Editing a nanobody against a Gardnerella Clp protease N-terminal domain-containing protein

Target, the Gardnerella Clp protease N-terminal domain-containing protein (possibly just one domain of it): MEQKFTTLAQDALSDAVQSAAAAGNAQVDTLHLADALLRQEQGVVRALIAQAGADAQQIGSEIRNALVALPSSTGSTTTKPDASRQLLSALSQAEKEMRAMGDEYVSTEHMLIGIVASAPNAVADIFKKHNVSADALRKAVPTVRGGAKVTSPDAEGNYKALEKYSVDMTARAREGKLDPVIGRDQEI

Starting nanobody, numbered sequentially rather than by an antibody scheme: QVQLQESGGGLVQAGGSLRLSCAVSGSVFIPLYMDWYRQAPGKQRELVASLLVNGGTNYADSVKGRFTITRDNAKNTVYLQMNSLKPEDTAVYYCHAVILVRGTPIDGGHYWGQGTQVTVSS

This is the structural model for those sequences.
């Protein structure tokens, strides 16, 4: 069977792996994946949380605080981090969310819902404290993606295509006056 | 049952090239990353190249610019293209992966191939 993940979902997983390795964590956890999802500027995760009625910045801060509390080892390693059981459960649930929505690719919204719906895990506990259930996130999906289905590896880019285009036009006007050149090098 | 099988090793003269293949079989959900390691006689196993699920790569300093790791998702195969080979590249090369295996719940762990010998002469 072939795996089907969107480009942004693959990026979030790769970022989570790199973050765990850099922090000296033995496992890639739901905390690493959720942090990666929340840091994606082109992703839907922050919009999904906002649509569900919560403060994505506050949730992100609490996830980062939990990350620094994870066991860490110093020095170089000869093996890369494994996947935690909680991460495996969340990815299994994300695939179920994809199927339930009639989608063809596991996307970043499926991953977030999968994490929250596969309690217990530290991320699900944080979302519970903020009164955001998996059901609330599911109900927010149609609003955030405008009825689109995830049928290609780049589907999330299409959700934000018009929104990104509008933001890019505004950002170009302000960047001509305010942005440093160094910041643009990171985007290339 | 996930299995990794290396191929493409052999004897080559210094300055030559080889392409190693690592075929992945079994019910793979997602490879988080796939790597090539090598072990020369009397030395510890060392990381050579790494490939993340999104295509991001890392290389040991000793092979940068000479080796390239790539993936063919349709064939479930990872390659190590080795150019400008040196006698010090002589080793057994191992494919390694951290793989999520389809199941209920999804399982995962470290998987290793049996290795393929690369010998670079004079």
């Amino acid at each position: 069977m072939e795996q089907k993940f969107t480009t942004l979902a693959q990026d979030a997983l790769s970022d989570a792996v790199q973050s765990a390795a850099a922090a000296g964590n033995a496992q890639v956890d739901t905390l690493h994946l959720a942090d990666a999802l929340l840091r994606q500027e082109q992703g839907v995760v922050r919009a999904l949380i906002a649509q569900a009625g919560a403060d994505a910045q506050q949730i992100g801060s609490e996830i980062r605080n939990a990350l620094v509390a994870l066991p860490s080892s110093t020095g170089s390693t000869t093996t890369k981090p494994d996947a935690s059981r909680q991460l495996l459960s969340a990815l299994s649930q994300a695939e179920k969310e994809m199927r339930a929505m009639g989608d063809e690719y596991v996307s970043t919204e499926h991953m977030l819902i999968g994490i929250v719906a596969s309690a217990p895990n530290a991320v699900a506990d944080i979302f519970k404290k903020h009164n955001v259930s998996a059901d609330a996130l599911r109900k927010a999906v149609p609003t955030v993606r405008g009825g689109a289905k995830v049928t290609s590896p780049d589907a999330e880019g299409n959700y934000k295509a018009l929104e990104k285009y509008s933001v890019d036009m505004t950002a170009r006007a302000r960047e001509g006056k305010l942005d440093p050149v160094i910041g643009r090098d990171q985007e290339i | 049952q996930v299995q990794l099988q290396e191929s493409g090793g052999g004897l080559v003269q210094a300055g030559g090239s080889l392409r190693l293949s690592c075929a992945v079989s079994g019910s793979v959900f997602i490879p988080l990353y796939m790597d090539w390691y090598r072990q020369a006689p009397g030395k510890q196993r060392e990381l050579v190249a790494s490939l993340l699920v999104n295509g991001g790569t890392n290389y040991a300093d000793s092979v940068k610019g000479r080796f390239t790791i790539t993936r063919d998702n349709a064939k479930n195969t990872v390659y190590l293209q080795m150019n400008s080979l040196k006698p010090e590249d002589t080793a057994v090369y191992y494919c390694h992966a951290v793989i999520l295996v389809r199941g209920t719940p999804i399982d995962g762990g470290h998987y290793w191939g049996q290795g393929t010998q690369v010998t670079v002469s004079s």

Every structure here is a prediction, and every statement about binding is inferred from those structures, with nothing measured.

1. The first edit is L32W, in the binder's CDR1. The variant is predicted to bind far less tightly than the starting design, which stays as the reference, meaning the best design so far. L32 rests against V17 on a target helix, a good match between two aliphatic side chains. With tryptophan, no reliable complex emerges, so there are no new contacts to inspect. The indole ring may simply be too big for the space.

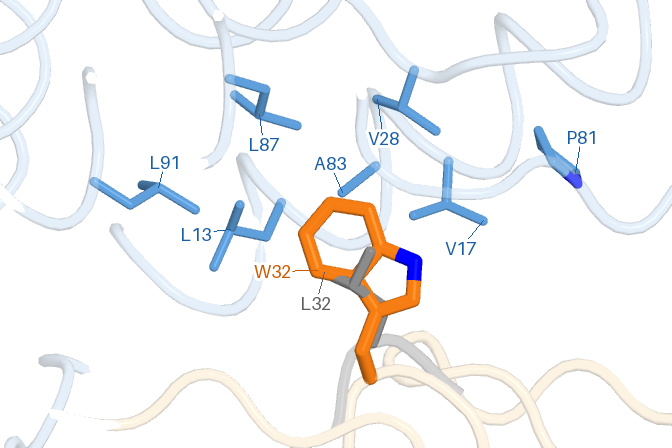
L32W near target L13, V17, L87 and L91, with the old side chain in gray, the new one in orange and target residues in blue. These views use one predicted model apiece and draw its polar contacts as dashes; a bond that most other predictions lack is treated as absent in the text.

2. For Y33Q, also in CDR1, the predicted binding outlook is strongly negative. The tyrosine lies against target V17 and K80 and hydrogen-bonds to the backbone of K80 and P81, linking a helix to a loop. The glutamine variant cannot be placed with confidence. Glutamine can form hydrogen bonds, but it probably lacks the reach and broad ring surface to do both jobs.

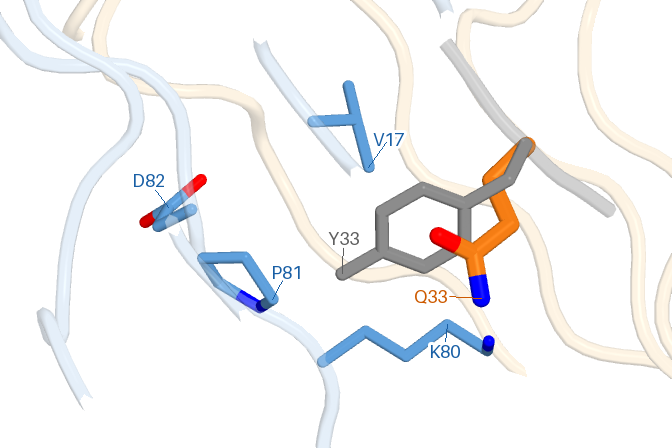
Y33Q laid onto the earlier design's pose, with target V17, K80, P81 and D82.

3. Next is L52T in CDR2, which ranks far below the reference for predicted binding. L52 covers S14, V17 and Q18 along one face of the target helix, and the model finds no convincing pose once it becomes threonine. A shorter, more polar side chain would likely leave that patch poorly covered.

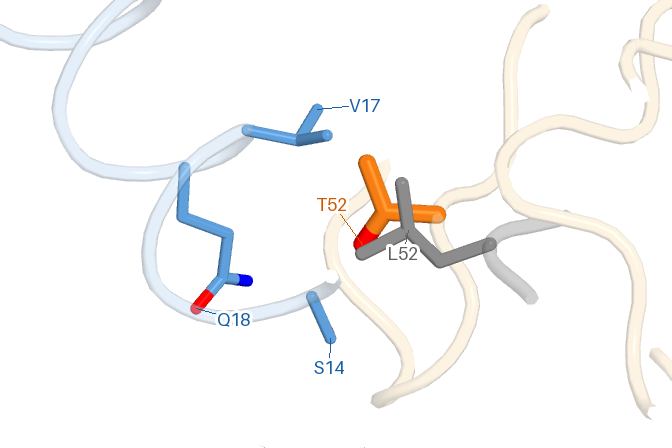
L52T beside target S14, V17 and Q18.

4. With Y33K in CDR1, the binder is expected to fall far short of the reference. Again there is no trustworthy pose. Lysine is long, but it gives up the ring that meets target V17 and brings a positive charge close to target K80. Since neutral glutamine fares just as poorly, losing the tyrosine is the likelier common cause.

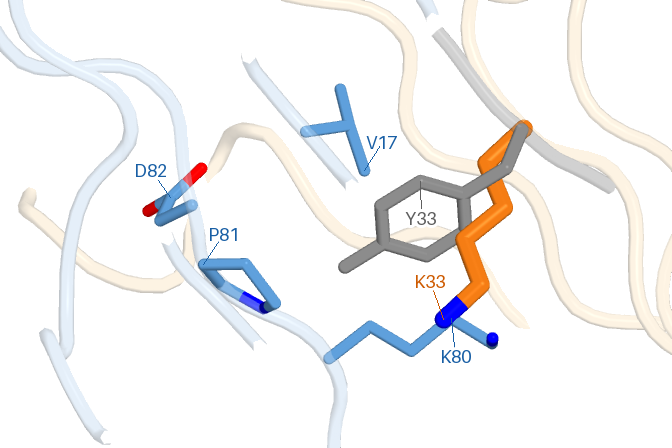
Y33K superimposed on the earlier pose, alongside target V17, K80, P81 and D82.

5. According to the prediction, the CDR1 edit D35G binds the target much worse than the reference. D35 only grazes target K80 in the starting model, yet without it the binder has no well-defined placement. So light a contact hardly explains the drop. The carboxylate may help offset the lysine's charge, or glycine may loosen the binder locally.

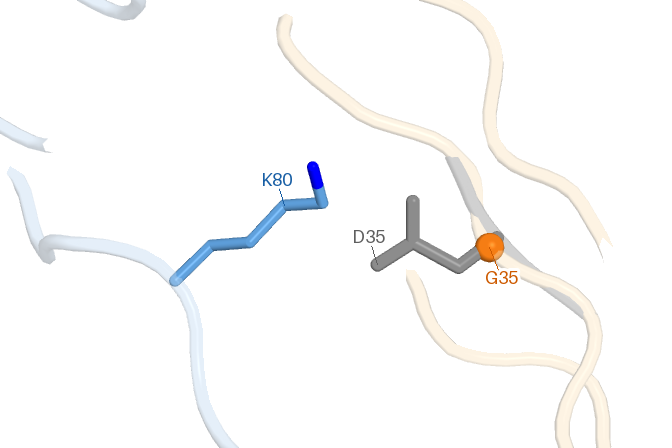
D35G overlaid on the earlier pose, next to target K80.

6. Modelled binding after F29L, in CDR1, is weaker, so the starting design remains the reference. F29 sits against target F5 and E95. Leucine keeps both neighbours and also reaches Q3, so a simple loss of contacts is not the explanation. A flat aromatic ring probably fits beside F5 better than a smaller, branched side chain does.

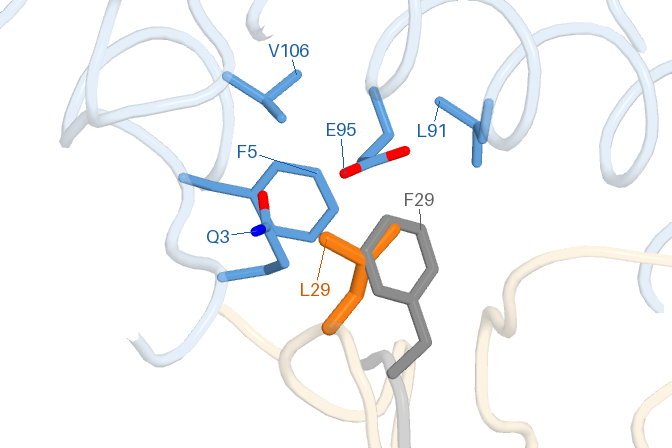
F29L among target Q3, F5, L91 and E95.

7. The V28I variant, edited in CDR1, is predicted to bind more tightly and becomes the new reference. Valine and isoleucine both just brush target M1, so the direct contact says little about why. The visible gain is next door, where binder F29 now meets target S92. The extra carbon may help settle the loop against the target.

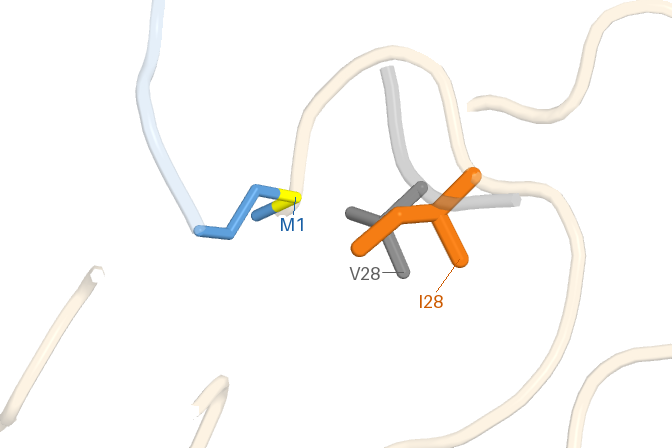
V28I near target M1.

8. For I28E at the same position, the computed outlook is negative, and isoleucine stays. Glutamate makes fuller contact with target M1, and the backbone of binder V53 gains a hydrogen bond to target S14. However, binder F29 loses its contacts with target F5, L91 and S92. As in the previous step, the outcome seems to follow how well F29 is seated more than what residue 28 itself touches.

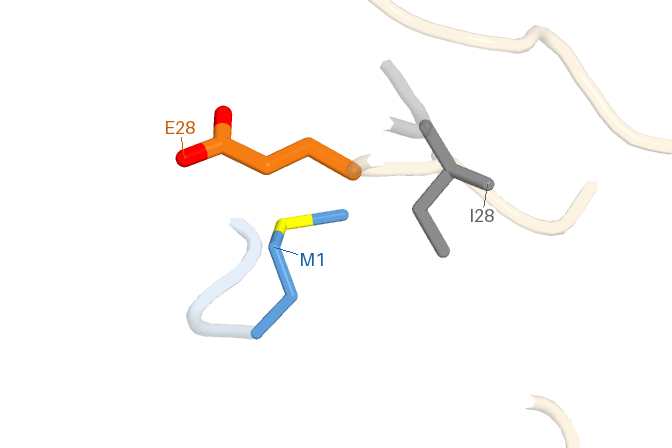
I28E shown with target M1.

9. Compared with the reference, D35Y in CDR1 ranks much lower for predicted binding. In the current reference, D35 forms a salt bridge with target K80, while the tyrosine variant gives no dependable complex. Crowding is possible, but tiny glycine has the same effect, which points to the missing negative charge.

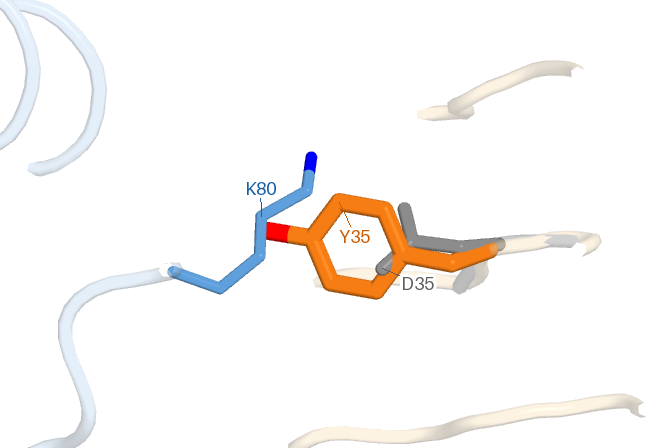
D35Y placed on the earlier design's pose, beside target K80.

10. With P31L in CDR1, the binder is expected to lag far behind the reference. P31 has only a glancing contact with target M1, and the leucine variant has no credible pose, so the contacts offer no explanation. An effect on the shape of the loop is possible, though nothing here demonstrates it.

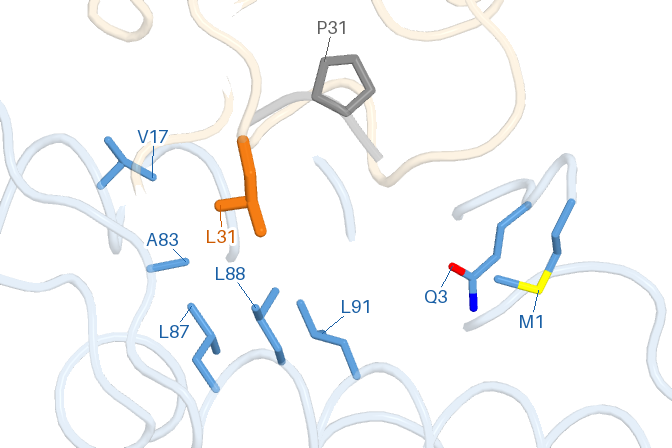
P31L with target M1, Q3, V17, L88 and L91 among the residues drawn.

11. The prediction has L100G, in CDR3, binding much worse than the reference. L100 nestles against target A83 and L88, where a loop leads into a helix. With glycine, the model cannot settle on a binding mode. Removing the side chain presumably uncovers this hydrophobic patch and may also make CDR3 floppier.

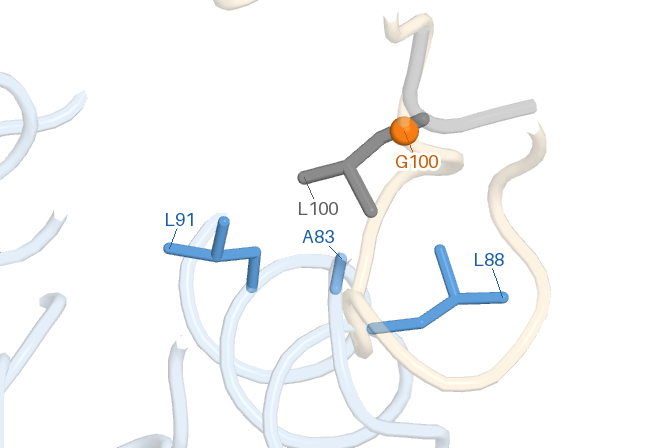
L100G mapped onto the earlier pose, with target A83, L88 and L91.

12. Computed binding after D35S, back in CDR1, is far weaker. Serine is small and polar but cannot replace the salt bridge to target K80, and the pose is again uncertain. Glycine, tyrosine and serine differ widely in size, yet all lack a negative charge, so the carboxylate is probably what matters.

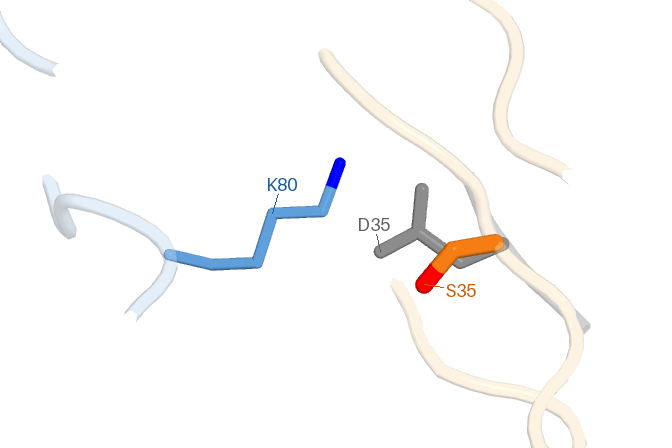
D35S laid over the earlier pose, next to target K80.

13. The P31I variant in CDR1 is predicted to bind more tightly, and it becomes the reference, carrying V28I along. In place of proline's faint contact with target M1, the backbone of I31 hydrogen-bonds to target E2. Binder framework residue R71 also gains a salt bridge to E2, although binder F29 loses target S92. Replacing proline frees a backbone NH, but leucine does that too and fares far worse. Isoleucine's β-branched shape may therefore favor a loop conformation that leucine does not.

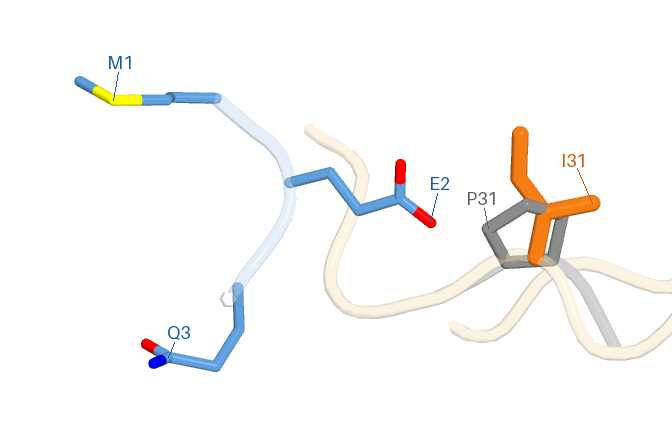
P31I beside target M1, E2 and Q3.

14. For N54L in CDR2, the modelled outlook is strongly negative. N54 lies against target Q10, D11 and S14, with side-chain hydrogen bonds to D11 and S14 and a backbone hydrogen bond to S14. No reliable pose is found with leucine. It is similar in size but has no polar group, so it would likely cover these partners without satisfying them.

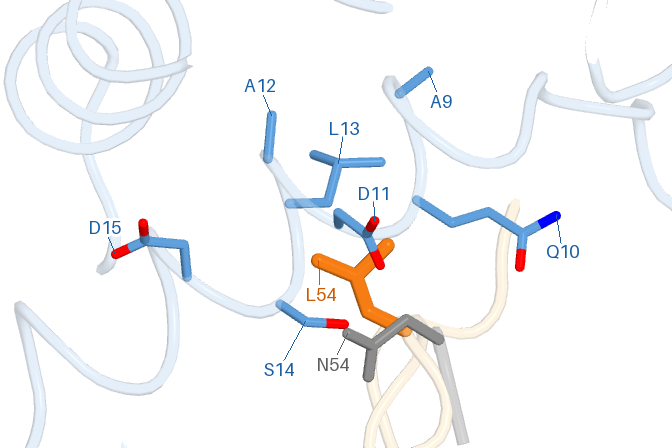
N54L superimposed on the earlier pose, along the target stretch from A9 to D15.

15. Set against the reference, H110R in CDR3 ranks higher for predicted binding and is carried forward with V28I and P31I. Histidine contacts target D82. Arginine keeps that contact and adds a hydrogen bond to the backbone of target K80, plausibly through its longer reach. Its charge should suit an acidic neighbour, although no salt bridge to D82 appears. Elsewhere, binder F29 picks up target L88 and S92, and binder D35 sits more closely against target K80.

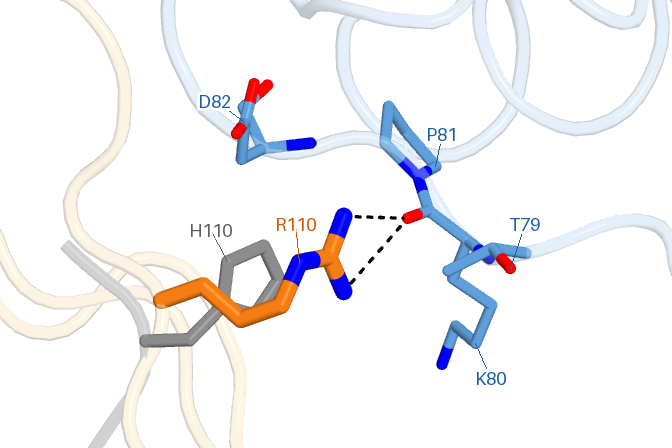
H110R with target T79, K80, P81 and D82.

16. With L52I in CDR2, the binder is expected to track the reference closely, so leucine is retained. Isoleucine still touches target S14 and Q18 but no longer V17. Binder V53 trades target Q10 for L13 and S14, while binder F29 loses target L88 and binder L32 loses target L13. These shifts apparently even out. Taken with the threonine result, this suggests that position 52 needs hydrophobic bulk but tolerates a change in branching.

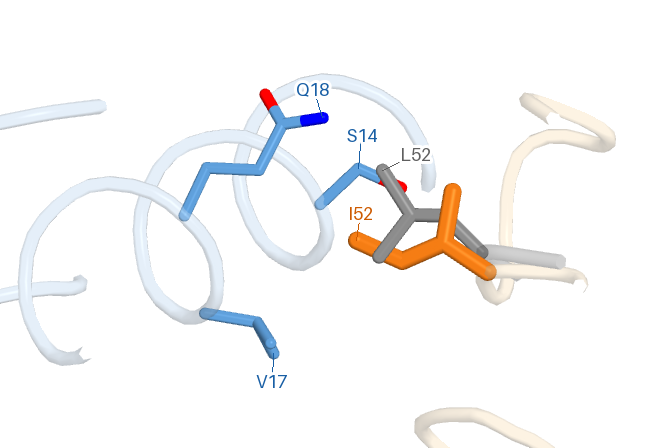
L52I against target S14, V17 and Q18.

The best design overall combines V28I, P31I and H110R. It has a confidently modelled interface and is predicted to bind far better than the starting nanobody.

Final sequence: QVQLQESGGGLVQAGGSLRLSCAVSGSIFIILYMDWYRQAPGKQRELVASLLVNGGTNYADSVKGRFTITRDNAKNTVYLQMNSLKPEDTAVYYCHAVILVRGTPIDGGRYWGQGTQVTVSS

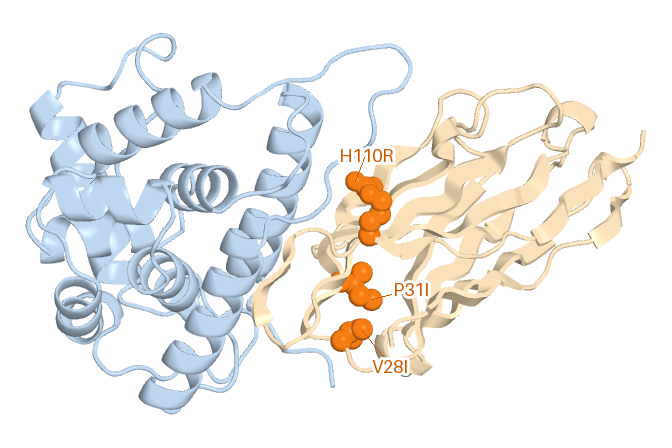
The whole final complex, with the target in pale blue, the binder in pale orange and the side chains that differ from the start as orange spheres.

So what does this target want? Around target K80, the predictions favor tyrosine at binder position 33, an acidic side chain at 35, and arginine at 110 to reach the loop backbone. Along the target helix from Q10 to Q18, they favor leucine over tryptophan at binder position 32, leucine or isoleucine at 52, and a hydrogen-bonding asparagine at 54.

Around target F5 and L88, the preferred binder residues are an aromatic F29 and a hydrophobic L100. Near the target's N-terminus, isoleucine is favored at binder positions 28 and 31, probably for the way it positions CDR1. The final model also has salt bridges from binder R102 and D107 to target E95 and R85, respectively, but no edit tests them.

The predictions argue against removing the charge at binder position 35, giving up the rings at 29 or 33, shrinking 52 or 100, and putting glutamate at 28 or leucine at 54. They also warn against treating similar side chains as interchangeable: leucine and isoleucine come out about equal at position 52, but far apart at 31.